Researcher: The target is a regulator from Pseudovibrio, possibly a single domain of it: MTQENERKLSDLIDNGEEPIVYVIVGRGWEEDEGEAEDAIPFNIILTAVDDDSAIRRSLEALGEQGYASAELDQIGLVTEEPDEPTLADAYRDALAGNVAIISFKEG

The starting nanobody, numbered sequentially along the chain, is: EVKLVESGGGLVQPGGSLRLSCAASGSTSGFTVNGWYRQTPGKQRDLVADISIDGNTNYGDSVKGRFTISRDNTKNTVYLQMNSLKPEDTAVYYCYGMNSKLRVYWGQGTQVTVSS

The two are predicted to dock like this:
Amino acid sequence: MTQENERKLSDLIDNGEEPIVYVIVGRGWEEDEGEAEDAIPFNIILTAVDDDSAIRRSLEALGEQGYASAELDQIGLVTEEPDEPTLADAYRDALAGNVAIISFKEG
Amino acid sequence: EVKLVESGGGLVQPGGSLRLSCAASGSTSGFTVNGWYRQTPGKQRDLVADISIDGNTNYGDSVKGRFTISRDNTKNTVYLQMNSLKPEDTAVYYCYGMNSKLRVYWGQGTQVTVSS
């Protein structure tokens, strides 16, 4: 049982919802003819109030990157800051309200 | 091959109306969510509206009450009825579709310009 969904009545929970840090793992295609080997893997770290909101924010951010299509392979929660420095930076950016996208392939 | 094609954009005076269409071509009957985003020059892309296969809708705050999203499952087409248009609604409008496997496709965009 999480204690925090009951007692986060402090400043952030006054609007009735507590932000959750999500990681979305997926792949994107920059071209219409997207073969499997052309996919660019990515991680998106962001905050949202539920899964649907996390997906919507992910789609907004991916659309701005210029992908023609994408696939969201996994949606998970991040409950504490990661140890790996790049992920830790992304986690902190997400808590500040930004959407962090980490792409794993450069053309 | 799935393709989304927007139509219905154009120039309209403030207070006017436009109806955007997003037709899906290709062999897909699997979209569980369809929707629209818009890109205002110099700004981030914003949610306008989306609709689930169950008929649930979601609207961005700035368009709520003025825009209506609907879906015709027999034509595989999504519509955005835009009423009481304002200059701040000027943007490129992109449709999208997402299937049950969370595969997302975006259209190429259609320009809407609201100007006197």

Modeller: Every structure and outcome here is a prediction, and nothing has been measured.

Researcher: The first design makes I53Y and N58F in the binder's CDR2 and K101S in CDR3. N58 rests against target R56, K101 grazes target E71 and L72, and I53 has no lasting contact. What happens?

Modeller: It scores above the start and becomes the best design so far. F58 still meets target R56, and binder L47 now joins it. An aromatic ring suits arginine's flat, charged end, which may explain the gain, though Y53, away from the target, or S101, still only grazing it, could contribute.

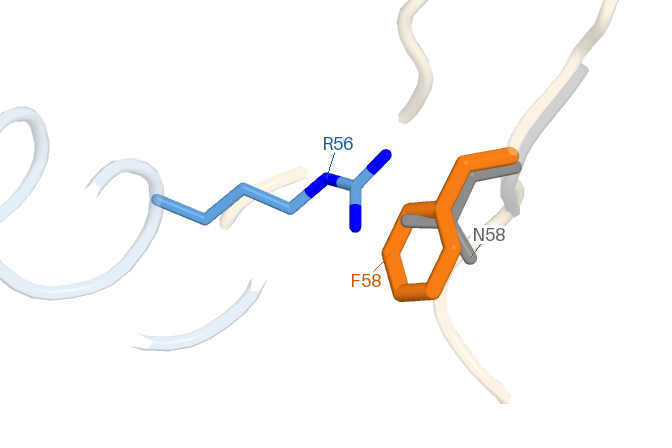
Binder N58F beside target R56, with the old side chain gray, the new one orange and target residues blue. These views use one predicted model apiece and draw its polar contacts as dashes; some don't hold up in repeat predictions, and the text doesn't count them.

Researcher: What about Y96R, R103F and V104F in CDR3? Y96 and V104 touch target L59, and V104 pairs backbones with target A70. R103 lies against target W29 and E71 and hydrogen-bonds to target S69.

Modeller: This scores far below the best design so far, with no reliable placement on the target. A charge and a bulkier ring beside the target's leucine could both interfere, as could losing arginine's hydrogen bond.

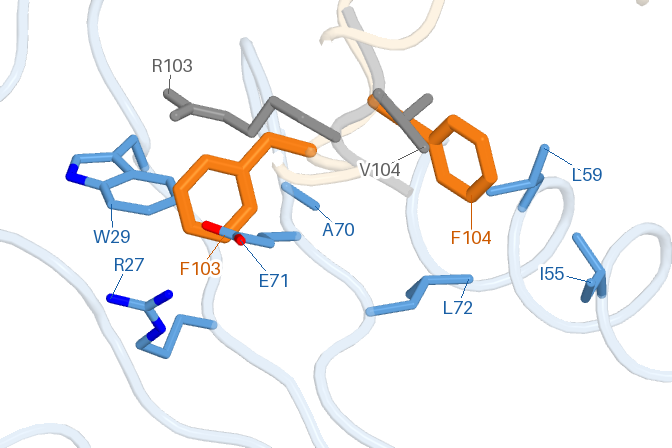
Binder R103F and V104F with target R27, W29, I55, L59, A70, E71 and L72.

Researcher: Suppose the substitutions are R103L, V104M and Y105F, where Y105 rests on target S69.

Modeller: The design falls far below the best so far, and its position is uncertain. This stretch runs along a target strand, where shape and polar groups probably matter more than added hydrophobicity.

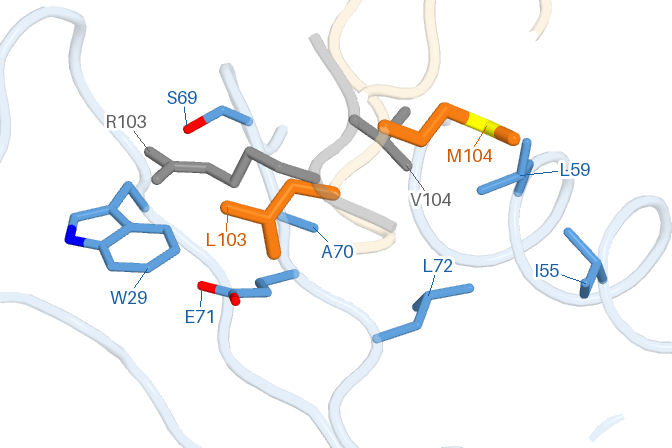
Binder V104M and R103L with target W29, I55, L59, S69, A70, E71 and L72.

Researcher: How do S29V and N34M in CDR1 fare with L102Y in CDR3? Only L102 holds a contact, touching target L72 and hydrogen-bonding to it backbone to backbone.

Modeller: They score above the best design so far, and all three carry forward. Y102 keeps both interactions, while V29 and M34 stay off the target. The ring may cover the target's leucine better, but the contacts do not show why the design improves.

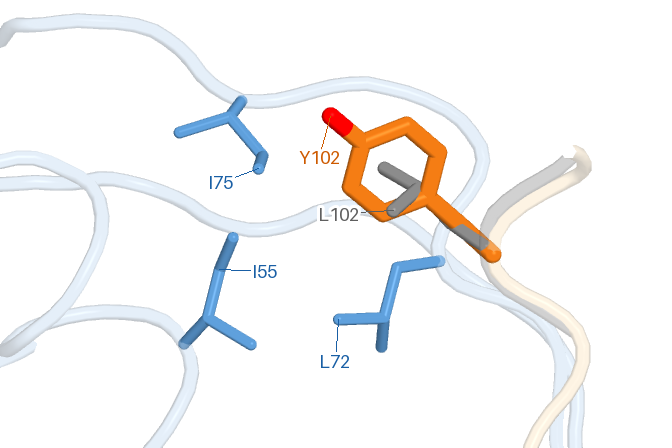
Binder L102Y with target I55, L72 and I75.

Researcher: Take R103G, V104W and Y105R, replacing the residues that meet target W29, L59 and S69 through E71.

Modeller: That scores far below the best design so far, and no dependable complex emerges. Glycine may loosen the pairing strand, and tryptophan may be too large for valine's place.

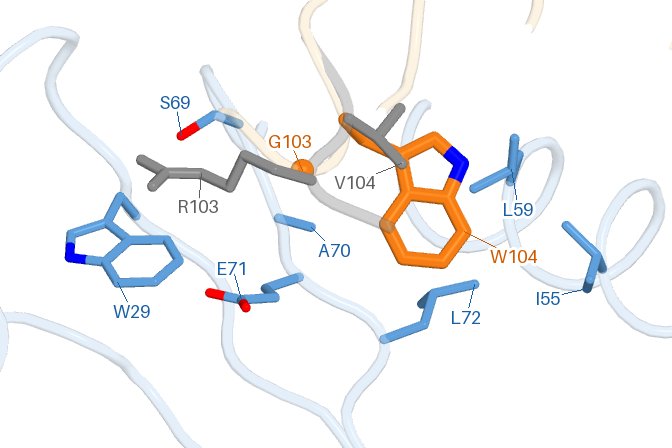
Binder V104W and R103G with target W29, I55, L59, S69, A70, E71 and L72.

Researcher: And T28N, N56S and N99T, one in each CDR? None of the old residues stays in contact with the target.

Modeller: It scores about level with the best design so far, which stands. The new residues also stay clear, so these small polar exchanges seem tolerated.

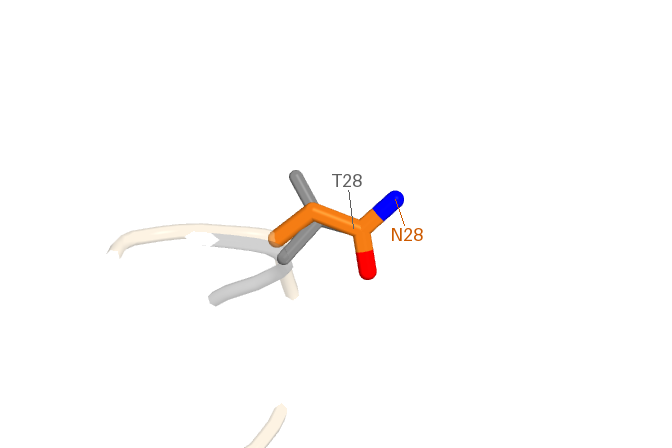
Binder T28N, with no target residue near enough to draw.

Researcher: What comes of F58W, Y96R and Y102R? The old rings touch target R56, L59 and L72, respectively.

Modeller: The result is far below the best design so far. Each replacement keeps its partner, and R102 adds a hydrogen bond to the backbone of target D73. However, framework Y37 loses its contact with target L59 and its hydrogen bond to the backbone of target R56. Placing charges against leucines may cost more than the new bond returns.

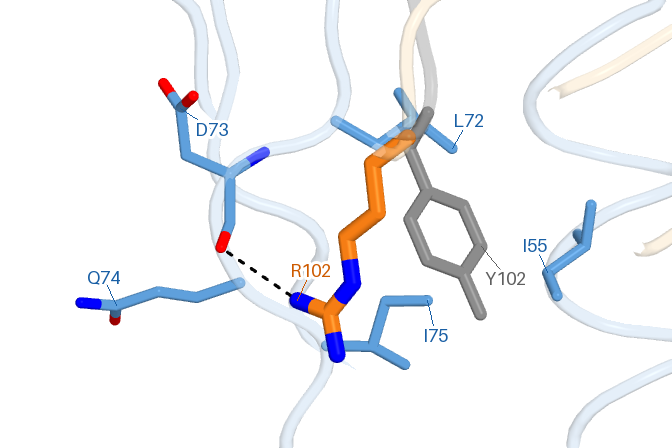
Binder Y102R with target I55, L72, D73, Q74 and I75.

Researcher: Consider T28N, G30I and V33T, all at CDR1 positions without a persistent contact.

Modeller: The design roughly ties with the best so far and is not kept. None of the replacements engages the target, which suggests this loop does little directly.

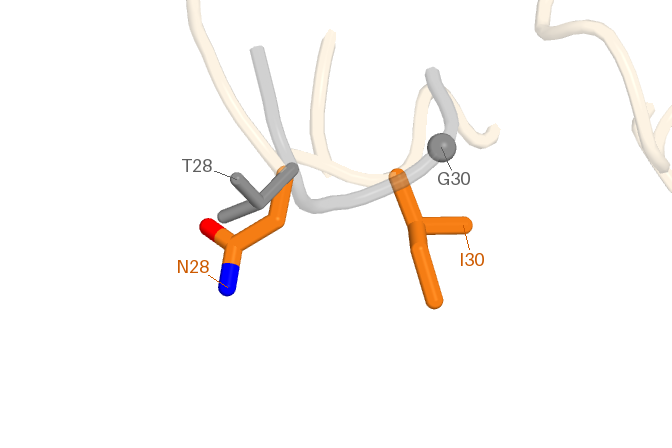
Binder T28N and G30I, with no target residue within drawing range.

Researcher: What of F58W, R103K and Y105F? F58 meets target R56, R103 meets target W29 and E71, and both R103 and Y105 reach target S69.

Modeller: This one scores below the best design so far. W58 and F105 keep their partners, and K103 still touches target W29 and E71, but the hydrogen bond to target S69 is gone. Positive charge alone may not replace arginine, although the other substitutions could share the cost.

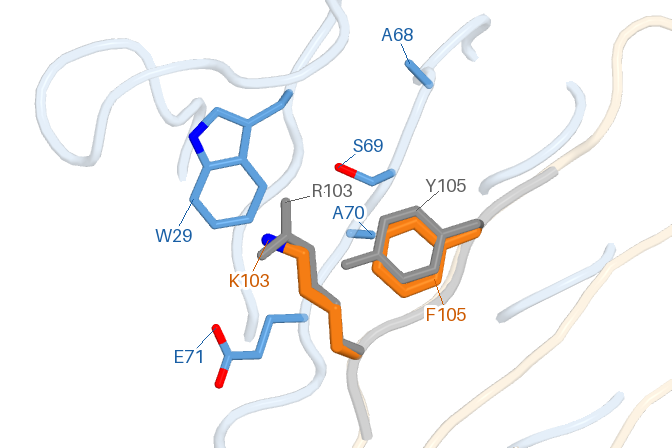
Binder R103K and Y105F with target W29, A68, S69, A70 and E71.

Researcher: Now T28L, V29L and Y102L. Of the old residues, only Y102 touches the target, at L72.

Modeller: It lands below the best design so far. L102 keeps the contact and the backbone bond, and neither CDR1 leucine reaches the target. Together with the earlier gain, this hints that tyrosine is preferable at 102, though CDR1 changes in both comparisons.

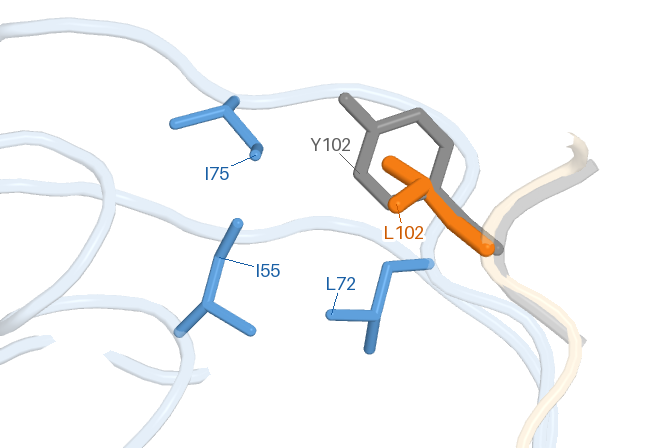
Binder Y102L with target I55, L72 and I75.

Researcher: How about D50N, Y96A and Y105F? D50 in CDR2 forms a salt bridge with target R56, while Y96 and Y105 touch target L59 and S69.

Modeller: That design scores far below the best so far, without a trustworthy docking arrangement. Neutral asparagine cannot form the salt bridge, and alanine probably leaves a gap beside the target's leucine.

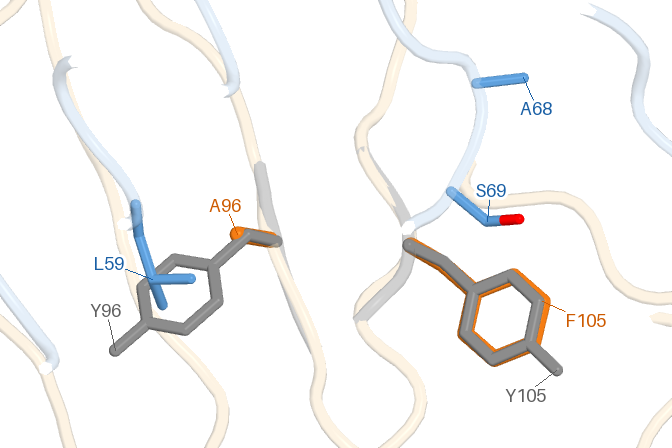
Binder Y105F and Y96A with target L59, A68 and S69.

Researcher: What do Y96H, S101A and R103F do? Y96 sits on target L59, S101 brushes target E71 and L72, and R103 engages target W29, S69 and E71.

Modeller: They put the design far below the best so far. The binder shifts, H96 and A101 have no lasting contact, and F103 meets target K105 instead. The usual placement seems to depend on at least one of the replaced side chains.

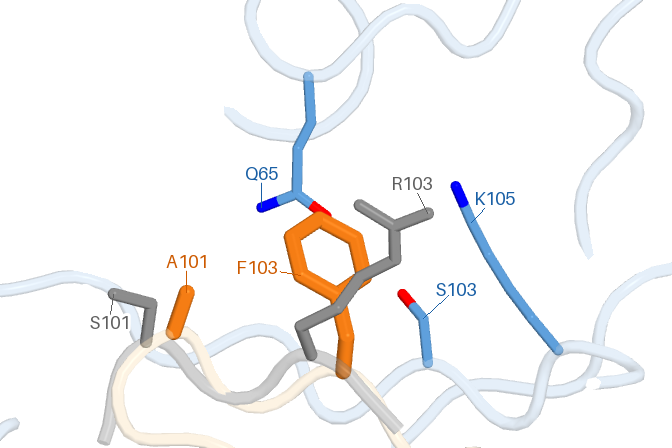
Binder R103F and S101A with target Q65, S103 and K105.

Researcher: And Y102N, V104I and Y105F? The old residues touch target L72, L59 and S69, and the first two pair with the target's backbone.

Modeller: It scores far below the best design so far. Yet the backbone bonds and contacts persist, and I104 also reaches target L72, so the contacts do not explain the drop. Asparagine may cover the leucine poorly, isoleucine may crowd the site, or the hydroxyl of Y105 may matter.

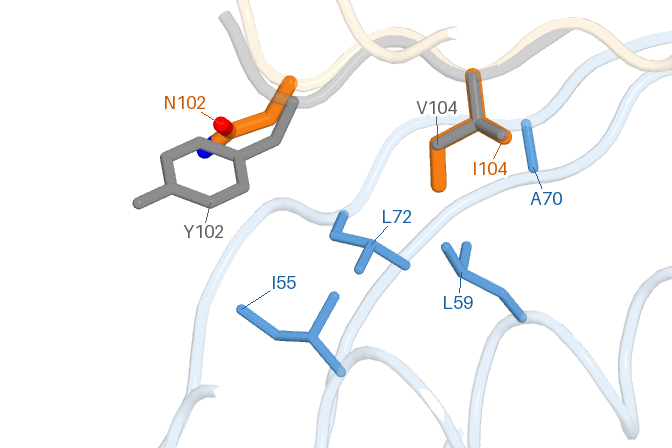
Binder V104I and Y102N with target I55, L59, A70 and L72.

Researcher: Take V29L, M34N and F58G, where only F58 has a steady partner, target R56.

Modeller: Far below the best design so far is where this one scores. G58 loses the contact, and binder Y37 gives up its hydrogen bond to target R56 and its contact with target L59, despite new contacts elsewhere. Removing the ring is a plausible cause, though M34 might also support the binder's shape.

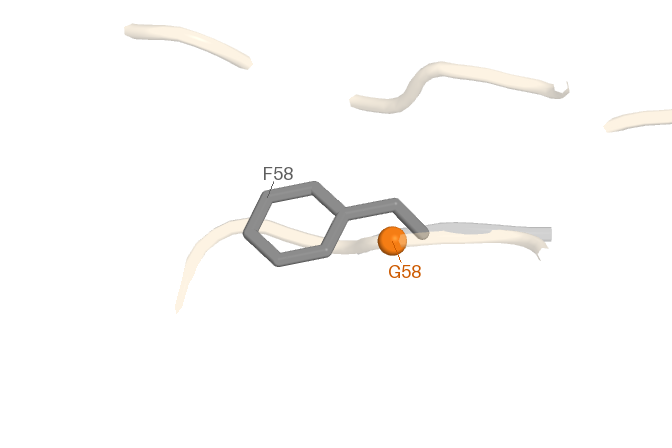
Binder F58G, with no target residue close enough to show.

Researcher: What follows from Y102N, R103E and V104D, in the stretch lying along target A70 to L72?

Modeller: The design scores far below the best so far, and the prediction cannot place it with confidence. Glutamate would face the like charge of target E71, and aspartate would sit against hydrophobic target L59, both probably unfavorable.

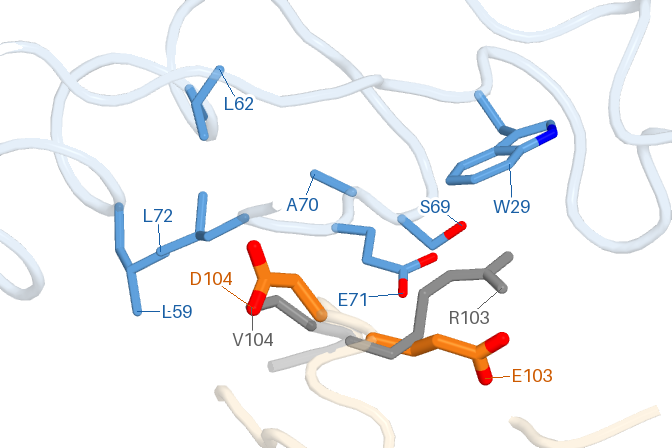
Binder V104D and R103E with target W29, L59, L62, S69, A70, E71 and L72.

Researcher: Consider G30I, N56S and F58A. G30 and N56 are off the interface, and F58 lies against target R56.

Modeller: This comes in below the best design so far. A58 only skims target R56, and binder L47 loses that contact. G30I and N56S each appear in designs that score level, so the missing ring is the likeliest cause.

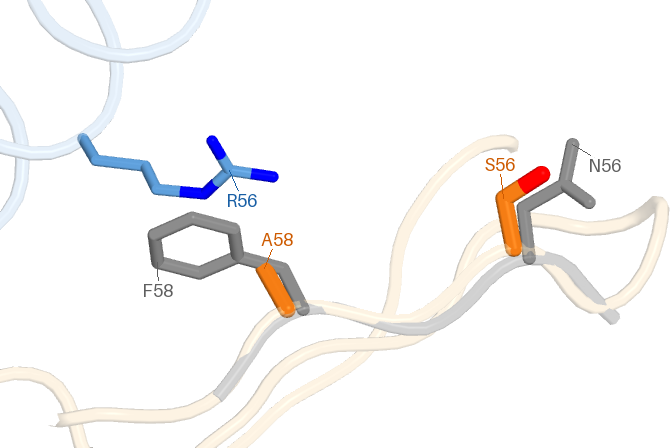
Binder F58A and N56S with target R56.

Researcher: How does a design with T28N, D54E and N56S compare? None of these CDR1 and CDR2 residues holds a target contact.

Modeller: It scores about the same as the best design so far, which remains in place. The replacements are conservative and stay off the target, probably leaving the interface much as it is.

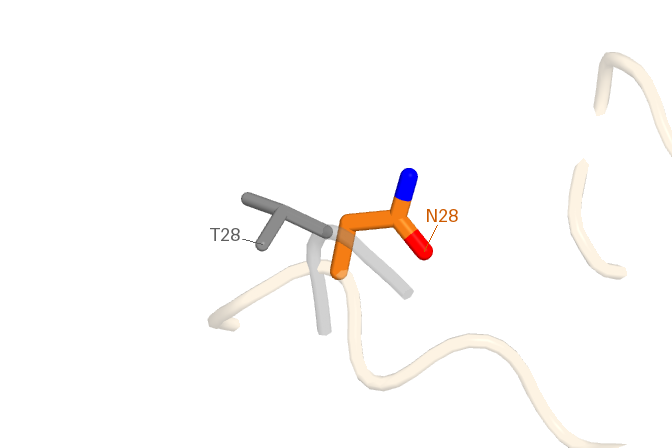
Binder T28N, with no target residue nearby to draw.

Researcher: What about T28N, Y96L and N99T? Y96 touches target L59, and the other two have no steady partner.

Modeller: This scores above the best design so far, and all three are kept. L96 stays against target L59, while N28 and T99 remain clear. Binder R103 gains a hydrogen bond to the backbone of target A70, though Y37 loses its bond to target R56 and W106 stops resting against target A68. T28N and N99T appear together in a level design, so Y96L is the likeliest contributor, perhaps because two leucines fit together more snugly.

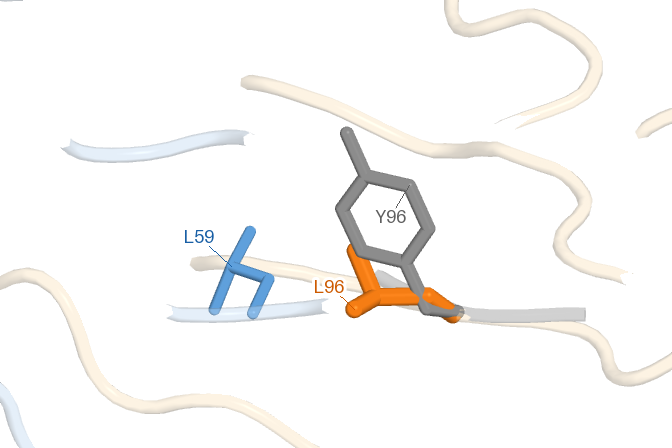
Binder Y96L with target L59.

Researcher: Which design is best overall?

Modeller: That last one, which scores far above the start and has a confidently predicted interface. It carries T28N, S29V, N34M, I53Y, N58F, Y96L, N99T, K101S and L102Y: EVKLVESGGGLVQPGGSLRLSCAASGSNVGFTVMGWYRQTPGKQRDLVADISYDGNTFYGDSVKGRFTISRDNTKNTVYLQMNSLKPEDTAVYYCLGMTSSYRVYWGQGTQVTVSS

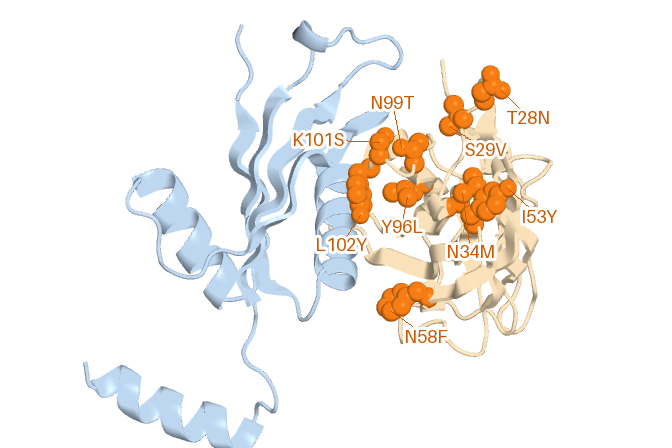
The whole final complex, with the target pale blue, the binder pale orange and side chains that differ from the start as orange spheres.

Researcher: What does this target want from a binder?

Modeller: The predictions favor a binder that pairs with a target strand while covering the neighboring helix. Binder Y102, V104 and W106 make backbone hydrogen bonds to target L72, A70 and A68. Target L59 is surrounded by binder Y37, L96, V104 and W106, and binder M98 covers target I55. Framework Q44, R45 and L47 hold the helix around target E60 to E64, although these, like Y37, M98 and W106, are never varied.

Along CDR3, the favored side chains are leucine at 96, tyrosine at 102, arginine at 103 beside target W29, S69 and E71, compact valine at 104 and tyrosine at 105. Target R56 appears best served by aspartate at binder 50 and phenylalanine at 58.

Because substitutions come in groups, these preferences are inferences. The predictions argue against charge near target L59, extra bulk at binder 104, replacing binder R103 or Y105, neutralizing binder D50 and shrinking binder F58. Conservative changes away from the interface seem largely tolerated.